# Substitutions in a minibinder against a histidine kinase domain protein

The target is a protein from Acetobacteraceae that contains a signal transduction histidine kinase dimerisation/phosphoacceptor domain. The site addressed by this 80-residue minibinder is mostly helical, with many nonpolar side chains and several acidic ones.

Target sequence, possibly one domain of the protein: MAALAGLARPVQHDINNLLTVVFANLEMLKRTAAAGGPQRQLDRIQEAARRFEGTSRAILSMLRRPAAGEVTIRLSEVIAAMQPLLHLLLPAPGALTLEIAVEDRPVRIDRAALEEALLALAEQAAETLPRGSGIRLAVVRRESCSELAIVAPQGTSLPALATLAALAEASGGSGTVEDGCCRLTLPPEVLAATPA

Starting binder sequence: MSYPEKYARLRDTVERRFAYYREERGLSPAEALIHVLADLARDFGERAAQAGFVFFAAAASGRLDHPLVQRLIRHILKRV

Predicted structure:
């Protein structure tokens, strides 16, 4: 294992460089490839490369981030960054739908706890969701707060929803859980002159 | 096969093949990793490659003991 130590940043950098070359060559090939089968094959390759890019970035970024308790985040950014990991845990591409508002407000929350609860949610959903169903996560900008809404099929048992609601309340917001649906609201970040 | 045995096989495979590609083939770390993942996918299936990547990323970051890492690897290996 010592041979692997310290390689995360160089590997992430080199993966990004390799993918840039792959995307550039795929673009060139798509401009000249015959219609039909060849174009569909290039589309499939591009889709696989994009999934690898997203998954590798999500894993490496999560692992490089130090745990820091409550931090300032945007729900939209964290949920989008976690999407590849949530898809990895869920059984089908249609099992997760994201609706992410632009320009949501920054909030204070324990990011690591949020990530852990969302991964637990995906794991629980993978074990309990009916075939062909999924969960919906929506980040909504409200007039005076940011909201994460989670909608699951009626009758689905997802203990992580209670964890998420409790996290929102610990963060100065609120959370409600009703029959597989959860709404978390978080107040906008207030500039604080808190001494170190 | 138990999870500890699956994990040990994954770790041993990733370490041996990465070292081979780095030392015998002279590949960069990213190229060596890509070859290891391709080997895992070919020999043991796509889920093994996914677990291999999570293991590599955690080892490379010094975070193999991170609770989320163990949950991810365990979940993926359940389906192998």
């Amino acid at each position: 294992m010592a041979a692997l130590a310290g390689l995360a940043r160089p590997v992430q950098h080199d993966i990004n460089n390799l993918l840039t070359v792959v995307f550039a060559n795929l673009e060139m090939l798509k401009r000249t490839a015959a219609a039909g089968g060849p174009q569909r094959q290039l589309d499939r390759i591009q889709e696989a490369a994009r999934r690898f890019e997203g998954t590798s970035r999500a894993i490496l970024s999560m692992l490089r981030r130090p745990a820091a308790g409550e931090v300032t985040i945007r729900l939209s950014e964290v949920i989008a960054a976690m999407q590849p990991l949530l898809h990895l845990l869920l059984p089908a591409p249609g099992a997760l739908t994201l609706e992410i508002a632009v320009e949501d407000r920054p909030v204070r929350i324990d990011r690591a706890a949020l990530e852990e609860a969302l991964l637990a949610l995906a794991e629980q959903a993978a074990e309990t969701l009916p075939r062909g169903s999924g969960i919906r996560l929506a980040v909504v900008r409200r007039e005076s707060c940011s909201e994460l809404a989670i909608v699951a099929p009626q009758g689905t048992s997802l203990p992580a929803l209670a964890t998420l609601a409790a996290l929102a309340e610990a963060s100065g917001g609120s959370g409600t859980v009703e029959d597989g649906c959860c709404r978390l609201t978080l107040p906008p970040e207030v500039l604080a002159a808190t001494p170190a | 096969m138990s999870y500890p045995e699956k994990y040990a096989r994954l770790r041993d495979t990733v370490e041996r093949r990465f070292a081979y590609y780095r030392e015998e083939r002279g590949l960069s770390p990213a190229e060596a990793l890509i070859h290891v993942l391709a080997d895992l996918a070919r020999d043991f299936g796509e889920r093994a490659a996914q677990a291999g990547f999570v293991f590599f990323a955690a080892a490379a970051s010094g975070r193999l003991d991170h609770p989320l890492v163990q949950r991810l690897i365990r979940h993926i290996l359940k389906r192998v």

All structures and outcomes here are computed predictions, plausible but not verified by measurement. Each candidate is made from the template, meaning the best design so far, and compared with it.

## 1. D12E

Q: Binder D12, in helix 1, has no steady contact with the target. Does D12E weaken or strengthen the predicted association?

A: It does neither, so the template stays. The longer acid also makes no lasting contact, which probably explains the result. Elsewhere, binder R47 gains a hydrogen bond to the backbone of target L88, and binder F55 leaves target M1.

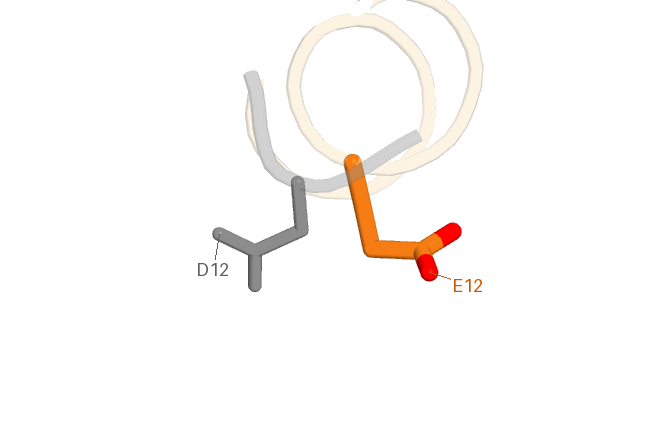
D12E, with the old side chain gray and the new one orange; target residues, blue in close-ups, are too distant to appear here. Each close-up shows one of several predicted models, with close polar atoms joined by dashes; the text follows the consensus of the predictions, so the two can differ.

## 2. H75Y

Q: Binder H75, in helix 4, lies against target L89 and E123 and hydrogen-bonds to the L89 backbone. Is binding gained or reduced with H75Y?

A: Neither; predicted binding is about the same, and H75 stays. Tyrosine keeps target L89 and reaches A126, but gives up E123 and the hydrogen bond. The gain and losses may cancel.

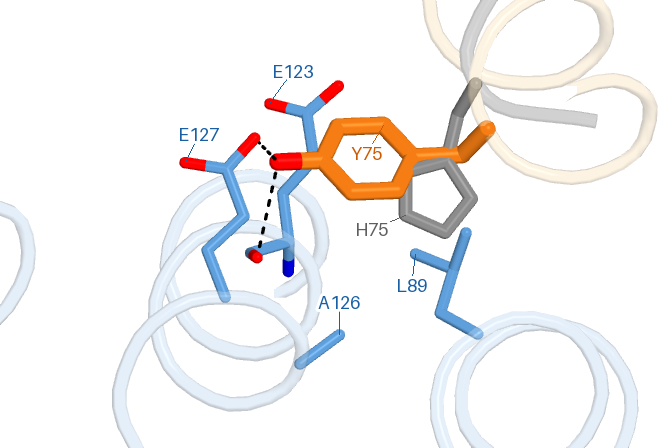
H75Y beside target L89, E123, A126 and E127.

## 3. L37Y

Q: Binder L37, in helix 2, only grazes target F52. Is binding increased, decreased or unchanged by L37Y?

A: Essentially unchanged in the prediction, so the substitution is not kept. Tyrosine settles against target F52, but bringing these aromatic side chains together apparently offers no net benefit.

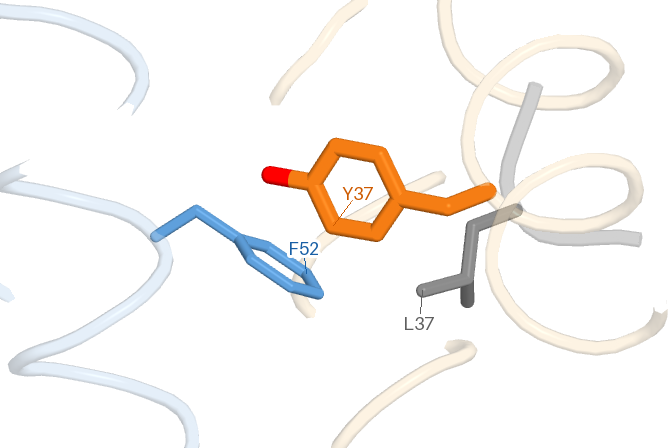
L37Y beside target F52.

## 4. E15D/A30R

Q: Binder E15, in helix 1, touches target M1, while binder A30, in helix 2, rests against target D14. Does E15D/A30R weaken or strengthen the association?

A: It greatly weakens the predicted association and is dropped. The binder cannot be placed reliably, so its new contacts are unknown. Arginine might seem a natural partner for target D14, but it may not fit where alanine sits. This pair alone cannot separate that effect from shortening binder E15.

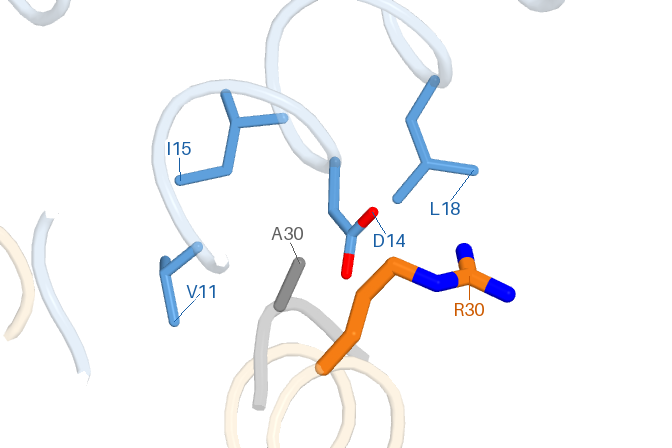
A30R with target V11, D14, I15 and L18.

## 5. V69A

Q: Binder V69, in helix 4, makes only glancing contact with target L63. Is binding gained or reduced with V69A?

A: Gained, according to the model, and V69A enters the template. Alanine also just brushes target L63, so the contacts do not explain the gain. One possibility is that alanine suits the helix better than valine, which branches close to the backbone.

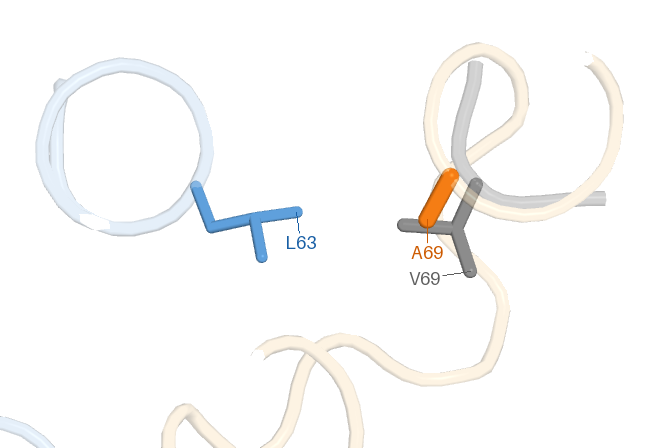
V69A near target L63.

## 6. A30W/H75W

Q: Binder A30 sits against target D14, and binder H75 meets target L89 and E123. Does A30W/H75W leave binding increased, decreased or unchanged?

A: Predicted binding is decreased, and the template stays. Binder W30 touches target D14 and L18, while W75 adds target L88 but lacks the hydrogen bond to L89. Binder R63 gains a hydrogen bond to the backbone of target R65, but binder Q50 and L72 lose target L88 and L89, respectively. The bulky rings may displace their neighbours, though neither can be blamed alone.

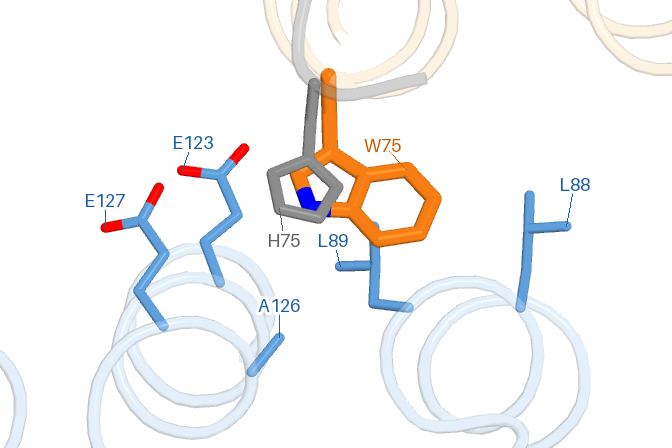
H75W with target L88, L89, E123, A126 and E127.

## 7. F56M/A69W

Q: Binder F56, in helix 3, nestles against target L4 and V11, while binder A69 skims target L63. Does F56M/A69W weaken or strengthen the association?

A: It weakens the modelled association and is set aside. Binder W69 reaches target I59, M62 and L63, but M56 keeps only target L4. Contacts near the target's N-terminus rearrange: new ones form with A3, L4 and G6, while binder A59 loses target L4 and binder A60 loses target A8 and its backbone hydrogen bond with G6. Either substitution could be shifting how the binder sits.

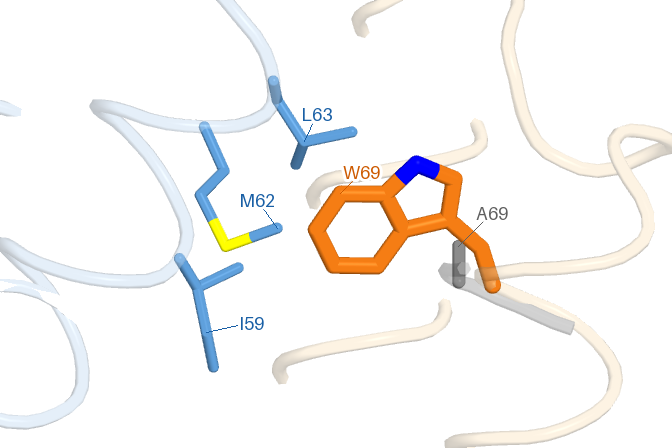
A69W beside target I59, M62 and L63.

## 8. A30Y

Q: Binder A30 offers just a methyl side chain next to target D14. Is binding gained or reduced with A30Y?

A: Predicted binding is sharply reduced, so A30 stays. Tyrosine touches target D14, I15 and L18, while binder R63 stops resting on target L63. A ring here probably hinders the close approach of helix 2, even though it reaches more of the target.

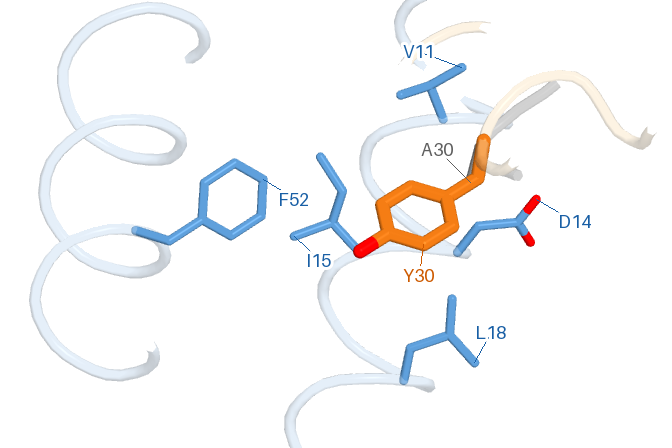
A30Y among target V11, D14, I15, L18 and F52.

## 9. A30R

Q: Binder A30, beside target D14, now becomes arginine with binder E15 left intact. Is binding increased, decreased or unchanged by A30R?

A: Greatly decreased in the model, and the candidate is dropped. No reliable bound arrangement emerges. A30R is therefore damaging by itself and could account for candidate 4. The likely lesson is that an opposite charge cannot make up for a lack of room.

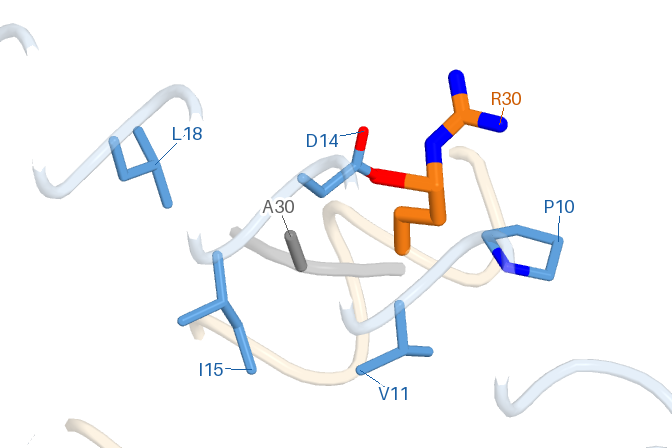
A30R with target P10, V11, D14, I15 and L18.

## 10. L37F

Q: In the current template, binder L37 has no lasting target contact. Does L37F weaken or strengthen the association?

A: It weakens the computed association, and L37 stays. Phenylalanine finds no steady partner either. The contacts do not explain why it costs something when tyrosine, on the earlier template, is tolerated.

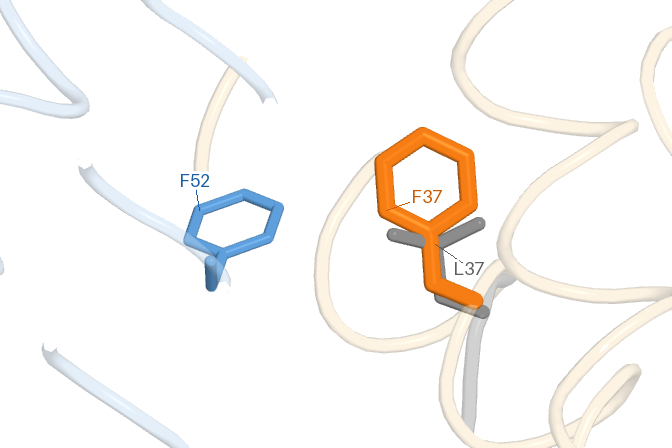
L37F near target F52.

## 11. F18N

Q: Binder F18, in helix 1, lies across target L4 and L7. Is binding gained or reduced with F18N?

A: Reduced, by prediction, so the template stays. Asparagine holds target L4 but loses L7, and binder R63 no longer leans on target L63. A polar amide is probably a poor match for this leucine surface, and asparagine also tends to destabilise helices.

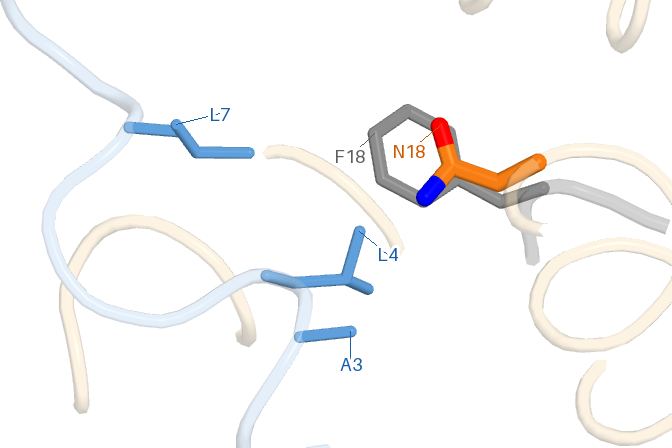
F18N beside target A3, L4 and L7.

## 12. F18V

Q: The same binder F18, against target L4 and L7, now becomes valine. Is binding increased, decreased or unchanged by F18V?

A: Predicted binding is about unchanged, and F18 is retained. Valine loses target L7 just as asparagine does, so that loss alone is unlikely to explain candidate 11. Nonpolar character seems to matter more here than size.

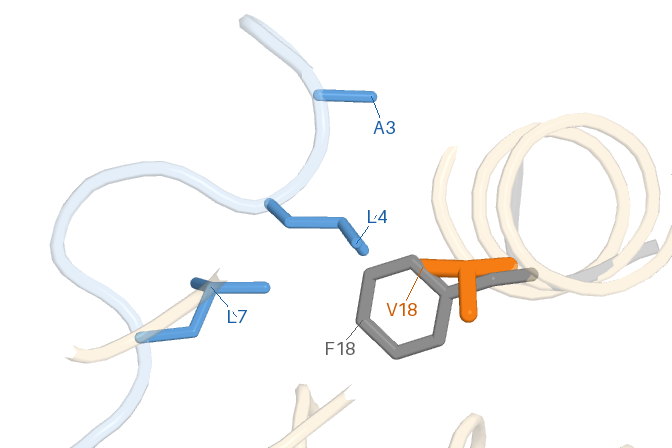
F18V beside target A3, L4 and L7.

## 13. A57F/I76N

Q: Binder A57, in helix 3, touches target L60, and binder I76, in helix 4, touches target L88. Does A57F/I76N weaken or strengthen the association?

A: It greatly strengthens the predicted association, and both substitutions enter the template. Binder F57 spans target A8, V11, S56, I59 and L60, while N76 hydrogen-bonds to the backbone of target L88. Binder S28 and the A30 backbone gain hydrogen bonds to target D14, and A30 also reaches target I15.

In exchange, binder P29 and R63 lose their packing against target L7 and L63, and binder K78 loses its salt bridge with target E127. The new ring plausibly fills a largely nonpolar hollow between two target helices, but the credit belongs to the pair, since neither substitution is tested alone.

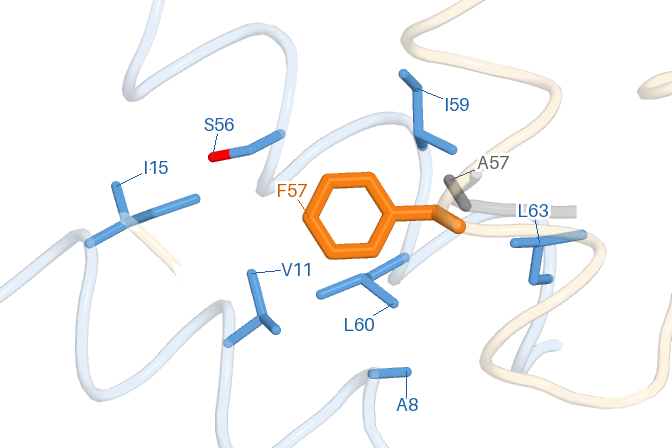
A57F among target A8, V11, I15, S56, I59, L60 and L63.

## 14. F57V/H75N

Q: Binder F57 bridges those two target helices, and binder H75 rests on target L89 and E123. Is binding gained or reduced with F57V/H75N?

A: Reduced in the model, so neither is kept. Binder V57 touches target I59, L60 and M62 but misses A8, V11 and S56, while N75 keeps only target L89. The hydrogen bonds to target D14 vanish, although contacts with target L7 and L63 return. Valine may be too short to bridge the helices, but H75N could also contribute.

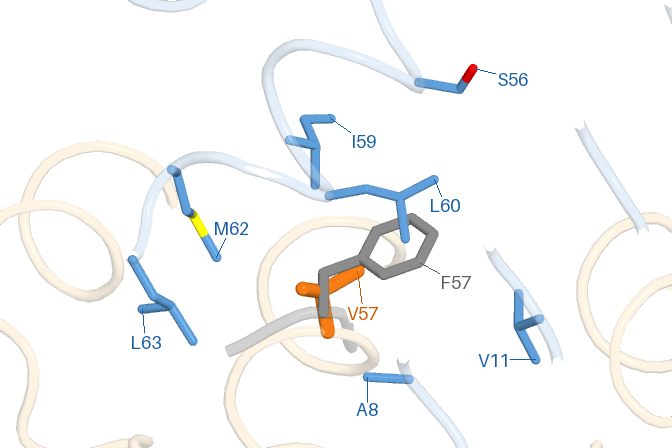
F57V with target A8, V11, S56, I59, L60, M62 and L63.

## 15. F56K

Q: Binder F56 covers target L4 and V11. Does F56K leave binding increased, decreased or unchanged?

A: Predicted binding is greatly decreased, and F56 stays. The model gives no trustworthy placement from which to read contacts. Lysine would presumably bury a charge against nonpolar side chains while removing the ring that fits them.

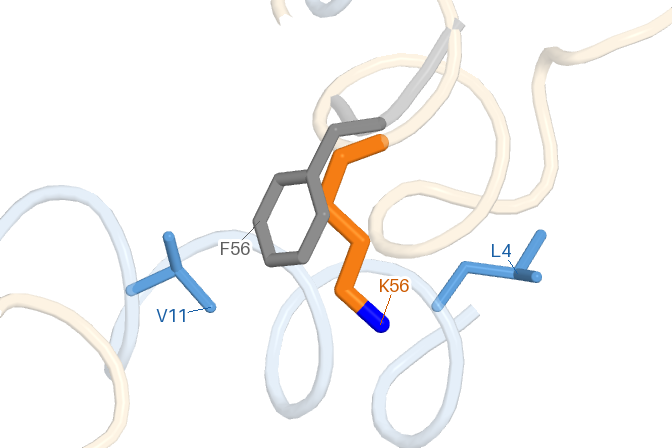
F56K with target L4 and V11.

## 16. L68Q

Q: Binder L68, in helix 4, contacts target M62, E116 and L119. Does L68Q weaken or strengthen the association?

A: It strengthens the computed association, and L68Q joins the template. Glutamine keeps target E116 and L119 but releases M62, and binder R71 gains contact with target L119. An amide may suit the neighbourhood of acidic E116 better than leucine does, although no new hydrogen bond appears.

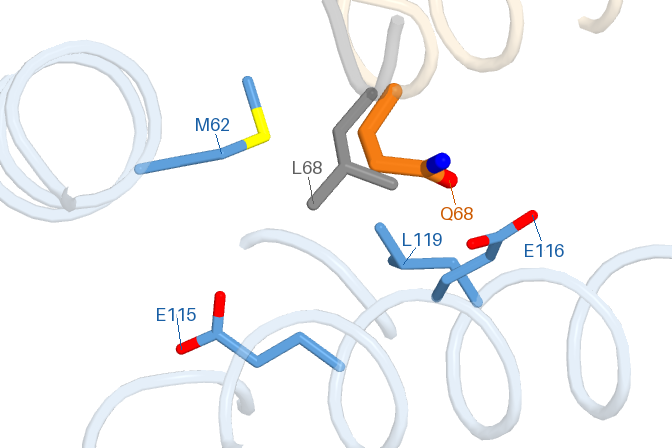
L68Q near target M62, E115, E116 and L119.

## 17. L33F/Q50E

Q: Binder L33, in helix 2, lightly brushes target V11 and I15, while binder Q50, in helix 3, lies against target L88. Is binding gained or reduced with L33F/Q50E?

A: Neither; modelled binding is about the same, and the template stays. Binder F33 sits more fully on target V11 and I15, and E50 keeps target L88 while adding a salt bridge with target R51. Other packing shifts, and binder S28 and A30 lose their hydrogen bonds to target D14, which may offset the gains.

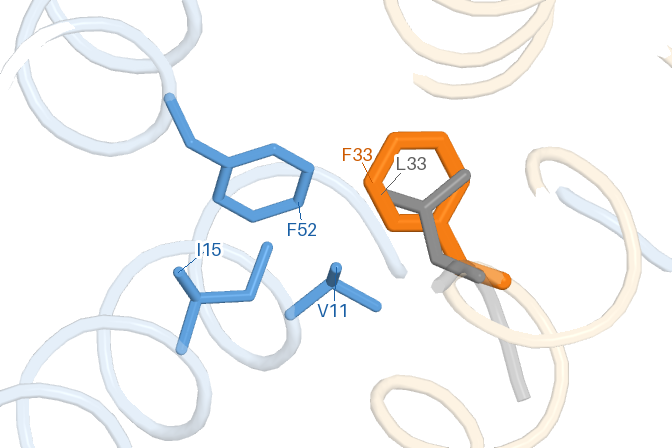
L33F beside target V11, I15 and F52.

## What this target wants from a binder

The best design overall is candidate 16, which carries A57F/L68Q/V69A/I76N. It is predicted to bind far better than the start, and its interface is modelled with confidence.

Final binder sequence: MSYPEKYARLRDTVERRFAYYREERGLSPAEALIHVLADLARDFGERAAQAGFVFFFAAASGRLDHPQAQRLIRHNLKRV

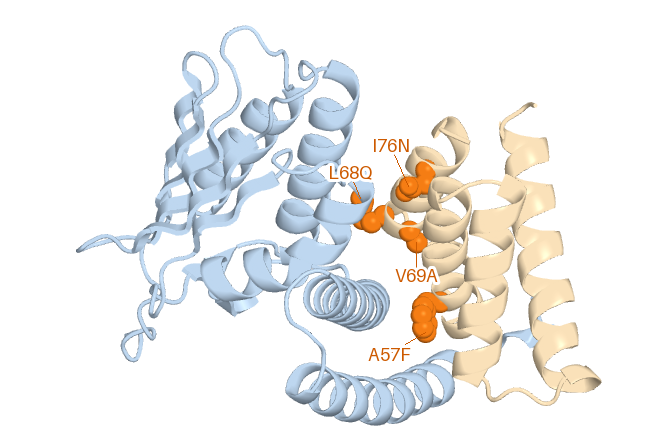
The whole final complex, with the target pale blue, the binder pale orange and the side chains that differ from the start as orange spheres.

The predictions favor an aromatic core on binder helix 3: F53 against target F52, T55, S56 and I59, F56 against target L4 and V11, and F57 between the two target helices. Support for F57 comes jointly with N76, whose hydrogen bond does not persist in the final model. Binder position 18 appears to need a nonpolar side chain, with phenylalanine or valine both serving.

Around that core, the predictions favor small or polar binder residues. Alanine at 30 seems to let its own backbone and S28 approach target D14. In helix 4, alanine is preferred at 69 and glutamine at 68, near the salt bridge from binder R71 to target E123. Histidine or tyrosine at 75 can rest on target L89.

The predictions argue against bulky residues at binder position 30, lysine at 56, asparagine at 18 and phenylalanine at 37. They also caution against enlarging a side chain just to touch more of the target, since added contacts often come with the loss of existing ones.